Substitutions in a nanobody against a PAS/PAC sensor hybrid histidine kinase

The target, a PAS/PAC sensor hybrid histidine kinase from Burkholderiaceae (possibly one domain of it): MIRALLVDDDVGPLEAIREVFEIHGFQVIVSNNGKSGLNEALQSLPDLVLTDWEMPQLDGVSLCRALRGNPRFGGVPLILISGKSPPPDGHLWDVFFKKPVDIRALEEVIRRLKRRRTD

The starting nanobody, numbered sequentially like the target: QVQLVESGGGSVQPGGSLRLSCVVSGYISILKMMGWFRQVPGKGLEWVSGISVEDSITYYADSVKGRFTISQDNAKNTVYLQMNSLKPEDTAMYYCAASRVVPRLAELYDYWGKGTQVTVSS

Every structure and binding effect described here is a computed prediction, not a measurement.

1. The binder's R104, in CDR3, lies against the target's G90, H91, W93 and D94, hydrogen bonding to the backbones of G90 and D94. True or false: R104->E strengthens predicted binding. False; it gets far weaker than in the starting design, and the variant has no reliable modelled position on the target. The likely reason is that glutamate brings a negative charge next to the target's acidic D94.

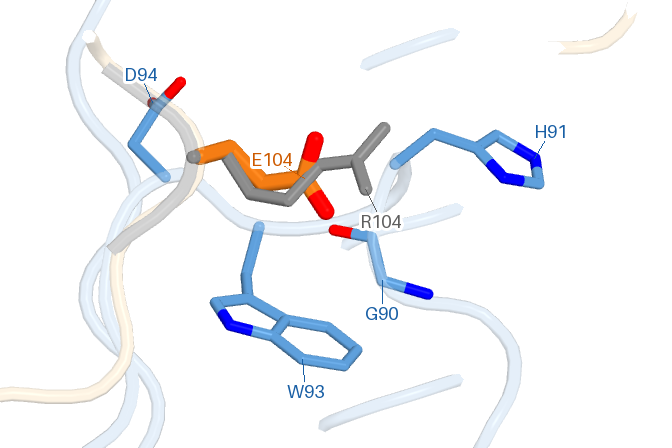
R104->E beside the target's G90, H91, W93 and D94, with the old side chain in gray, the new one in orange and target residues in blue. Only one of the repeated predictions is pictured each time, with dashes for its possible hydrogen bonds; only those that persist from model to model count as bonds in the text.

2. In CDR2, Y59 rests on the target's P88, G90 and W93 and hydrogen bonds to the backbone of P87. Would you keep the Y59->M variant or drop it? Keep it; predicted binding improves, making this the best design so far. M59 gives up the hydrogen bond but holds the other contacts and adds P86. Elsewhere, the binder's R104 gains a salt bridge with D94, though it also nears the positive R68. A flexible, nonpolar side chain probably fits this proline and tryptophan surface better than a rigid ring.

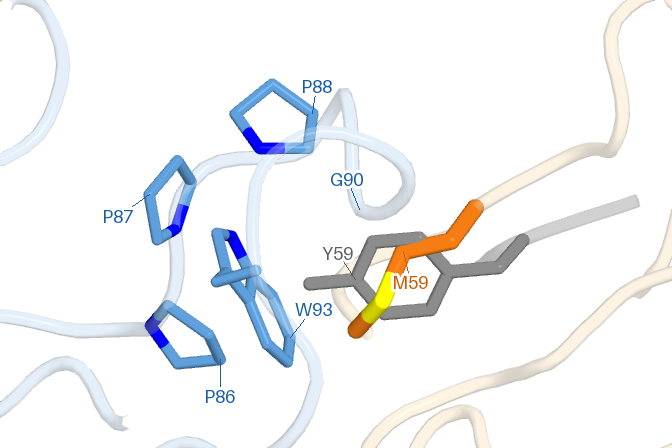
Y59->M with the target's P86, P87, P88, G90 and W93.

3. L105, in CDR3, now touches the target's D94. Is the L105->M variant an improvement over the best design so far? No, it is predicted to bind less well, so leucine stays. M105 still meets D94 and extends to the target's L113 and R116, while the binder's R104 regains its hydrogen bond to the G90 backbone. These added contacts do not explain the decline, although leucine's compact, branched shape may simply fit better.

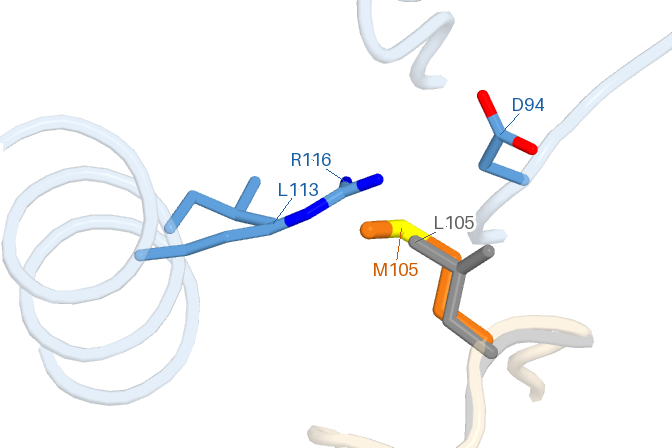
L105->M with the target's D94, L113 and R116.

4. S29, in CDR1, has no lasting contact with the target. Evaluate S29->F: better binder, worse binder, or equivalent? About equivalent in the prediction, and serine is retained. F29 does not engage the target either. A large hydrophobic side chain presumably adds little when there is no surface within reach to bury it against.

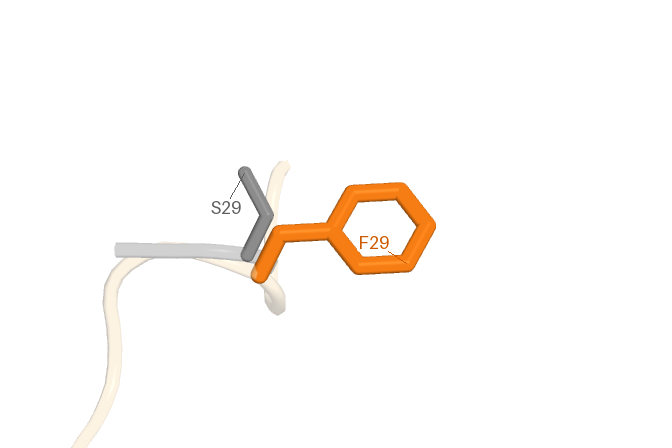
S29->F, with no target residue close enough to be drawn.

5. L108, in CDR3, sits against V109 and R112 on a target helix. Determine whether the L108->H variant retains, exceeds, or falls short of the predicted binding of the best design so far. It falls far short and is discarded. No dependable bound arrangement emerges, so there are no new contacts to inspect. Leucine can pack against valine and the hydrocarbon stem of arginine, and a flat, polar imidazole is probably a poor replacement in that role.

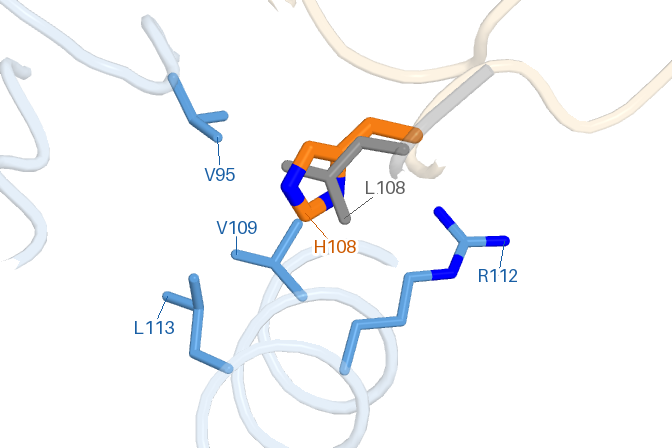
L108->H with the target's V95, V109, R112 and L113.

6. M59, carried forward from step 2, covers the target's P86, P88, G90 and W93. If M59->E were adopted, would it be worth keeping for binding purposes? No, predicted binding declines sharply, and the complex cannot be modelled with confidence. Glutamate is close to methionine in length, but its carboxylate would have to shed water against a largely nonpolar patch. That cost, which the uncharged tyrosine and methionine largely avoid, is the likely problem.

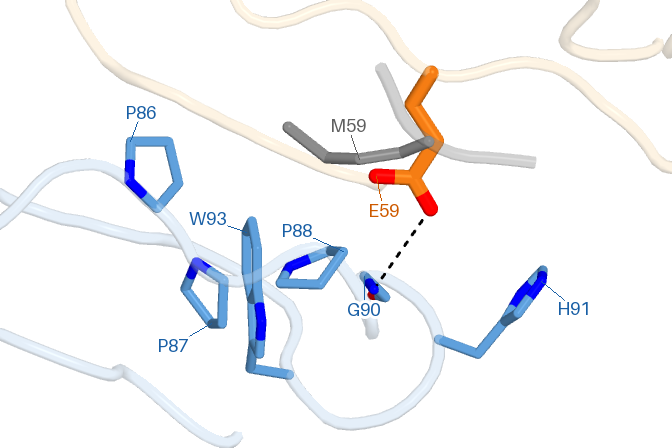
M59->E with the target's P86, P87, P88, G90, H91 and W93.

7. I57, in CDR2, lies along the target's loop residues S85, P86 and P88. True or false: I57->L strengthens predicted binding. False; it gets much weaker, so isoleucine stays. L57 holds only P86, and new hydrogen bonds from the binder's R104 to the backbones of G90 and H91 do not compensate. The two side chains are isomers, which suggests that shape matters here: isoleucine branches nearer the backbone and may follow this loop more closely.

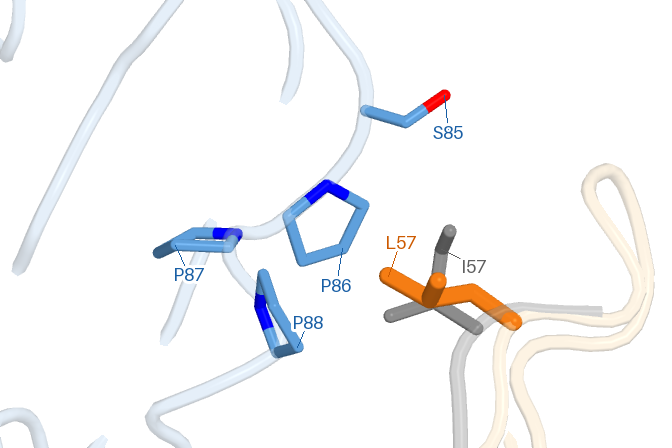
I57->L with the target's S85, P86, P87 and P88.

8. V102, in CDR3, nestles against the target's W93 and F96, and its backbone hydrogen bonds to that of F96. Would you keep the V102->G variant or drop it? Drop it; predicted binding suffers badly, and the nanobody finds no convincing placement. Glycine removes the side chain that covers these aromatic residues. It also loosens the backbone, which may make the pairing with the target's strand harder to hold.

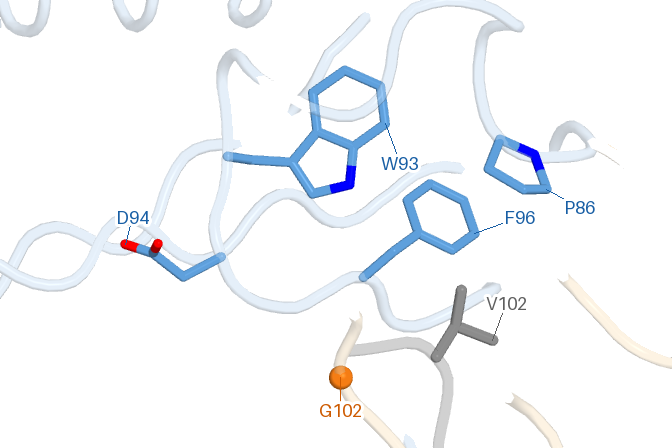
V102->G with the target's P86, W93, D94 and F96.

9. Back in CDR3, L105 leans on the target's D94. Is the L105->H variant an improvement over the best design so far? No, it is a large setback in predicted binding and is not kept. H105 touches D94 and hydrogen bonds to it, and the binder's V101 and R104 gain contacts with V95 and W93, respectively. However, R104 loses its salt bridge with D94, and M59 loses touch with G90. The ring may disturb the surrounding fit by more than its hydrogen bond repays.

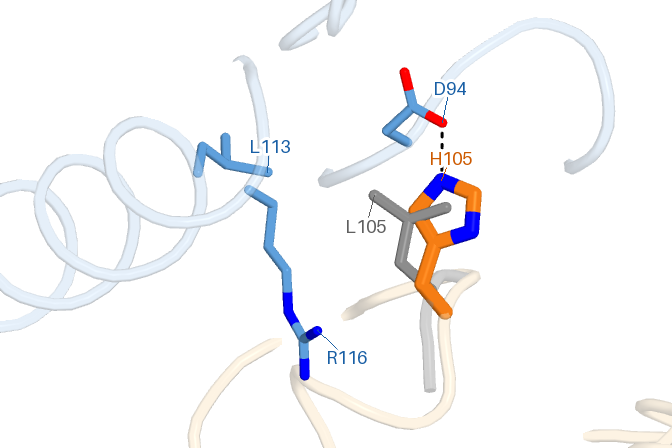
L105->H with the target's D94, L113 and R116.

10. The same L105, still in contact with the target's D94, is next replaced by tyrosine. Evaluate L105->Y: better binder, worse binder, or equivalent? A far worse binder, by prediction, so leucine remains. Y105 hydrogen bonds to D94 and lies against D94, L113 and R116, while the target's G90 loses contact with M59 and gains it with R104. Methionine, histidine and tyrosine all add contacts here yet fare worse. The position seems to prefer leucine's shape and to tolerate rigid rings least.

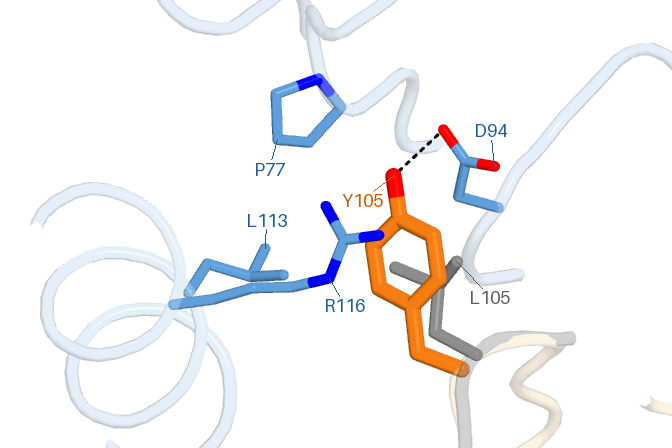
L105->Y with the target's P77, D94, L113 and R116.

11. In CDR2, I57 still spans the target's S85, P86 and P88. Determine whether the I57->R variant retains, exceeds, or falls short of the predicted binding of the best design so far. It falls short and is set aside. R57 only grazes those residues, although the binder's R104 picks up a hydrogen bond to the G90 backbone. As with leucine, the likely cost is looser packing on the loop, which offers arginine no acidic partner among these residues.

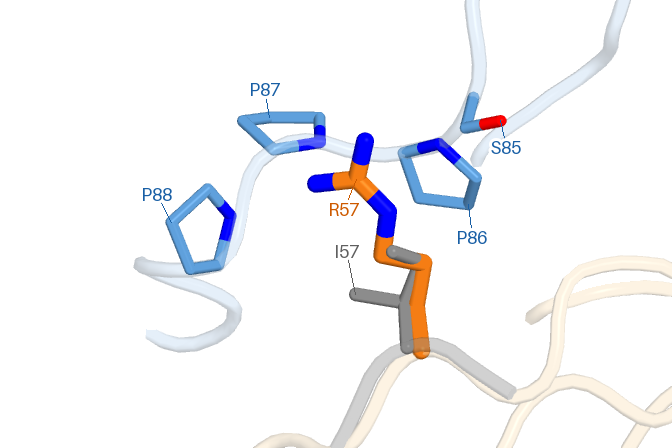
I57->R with the target's S85, P86, P87 and P88.

12. P103, in CDR3, makes only glancing contact with the target's D94 and V95. If P103->T were adopted, would it be worth keeping for binding purposes? Yes, predicted binding improves, and this variant, which also carries M59, becomes the best design so far. T103 hydrogen bonds to the backbone of D94 and settles against V95. Unlike proline, threonine has a backbone NH and a hydroxyl that can donate hydrogen bonds, and its small branched side chain probably suits the valine.

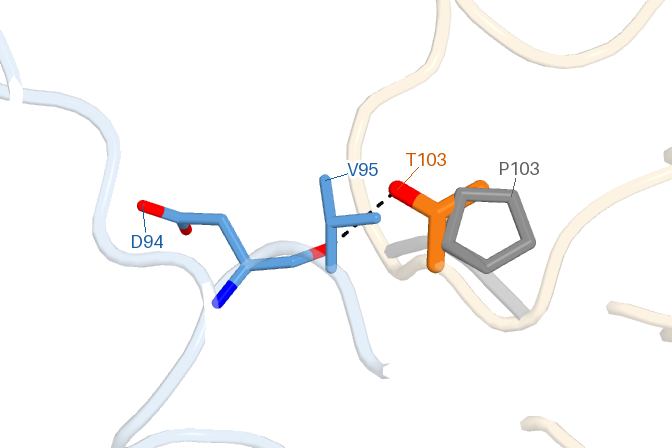
P103->T with the target's D94 and V95.

13. The binder's R104 now touches the target's H91, hydrogen bonds to the backbones of W93 and D94, and forms a salt bridge with D94, while lying near the positive R68. True or false: R104->P strengthens predicted binding. False; it is essentially unchanged, and arginine is retained. P104 rests on W93 and D94 without those polar bonds. The binder's V101 gains contact with V95, while D62 loses H91 and L108 loses V109. Proline's packing and relief from R68 may offset the losses. This suggests that step 1 suffered more from adding a negative charge than from removing arginine.

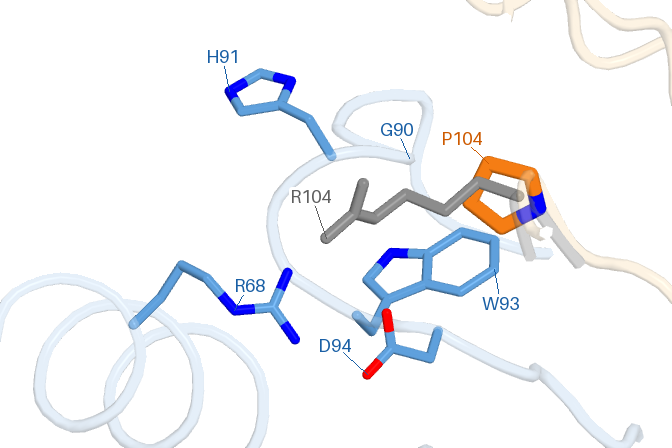
R104->P with the target's R68, G90, H91, W93 and D94.

14. I57 continues to hold the target's S85, P86 and P88 from CDR2. Would you keep the I57->F variant or drop it? Drop it; predicted binding suffers. F57 touches only P86, and other binder residues loosen too, M59 from P88 and V102 from P86. Phenylalanine is hydrophobic, but its broad ring apparently fits the loop poorly. Like leucine and arginine, it does not reproduce isoleucine's packing.

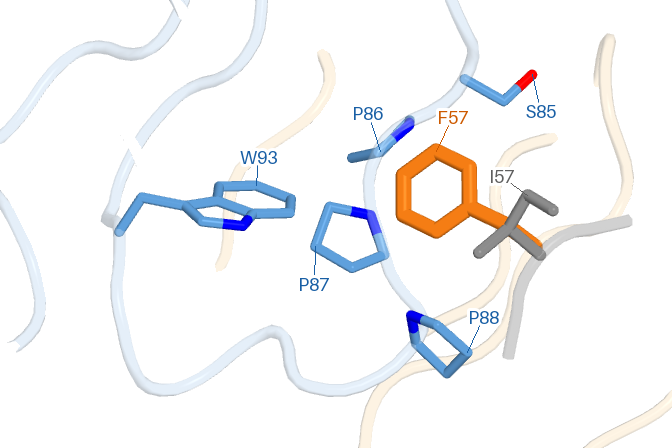
I57->F with the target's S85, P86, P87, P88 and W93.

15. E107, in CDR3, touches the target's R116 and forms a salt bridge with it, while its backbone hydrogen bonds to R112. Is the E107->L variant an improvement over the best design so far? No, it is predicted to be on par, so glutamate stays. L107 keeps the backbone bond and lies against R112, L113 and R116, while the binder's M59 loses P88 and D62 loses H91. Nonpolar packing along the helix seems roughly to make up for the salt bridge.

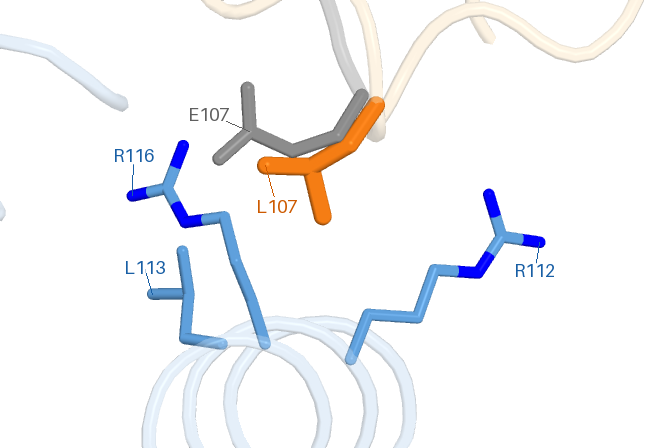
E107->L with the target's R112, L113 and R116.

The best design overall carries Y59->M and P103->T. It is predicted to bind far better than the starting nanobody, and its interface is modelled with confidence.

Its sequence is: QVQLVESGGGSVQPGGSLRLSCVVSGYISILKMMGWFRQVPGKGLEWVSGISVEDSITMYADSVKGRFTISQDNAKNTVYLQMNSLKPEDTAMYYCAASRVVTRLAELYDYWGKGTQVTVSS

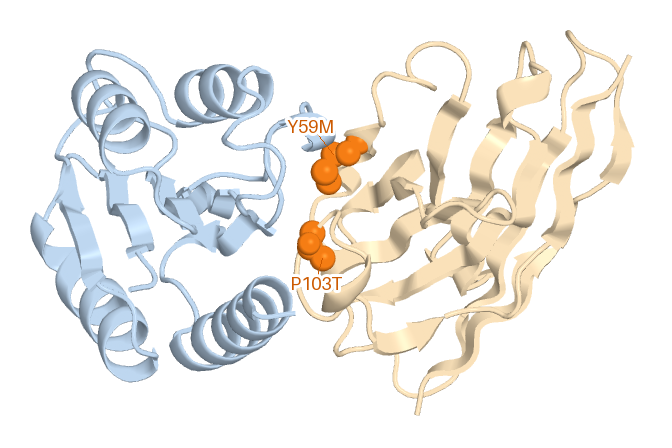
The whole final complex, with the target in pale blue, the binder in pale orange and the side chains that differ from the start as orange spheres.

Against this target, the predictions favor closely fitting, mostly nonpolar side chains, supported by hydrogen bonds to the target's backbone. In CDR2, they favor isoleucine at 57 and methionine at 59, covering the target's S85, P86, P88, G90 and W93. In CDR3, they favor valine at 102 against W93 and F96, threonine at 103 along D94 and V95, leucine at 105 beside D94, and leucine at 108 against V109 and R112. The binder's D55 and D110 form modelled salt bridges with K98 and R112, but their importance is untested.

There is more freedom at binder position 104, where arginine and proline fare alike, at 107, where glutamate and leucine do, and at 29, which lies off the interface. The predictions argue against a negative charge at 59 or 104, glycine at 102, histidine at 108, and methionine or especially a ring at 105. They also disfavor leucine, arginine and phenylalanine at 57, where even an isomer of isoleucine is expected to weaken binding greatly.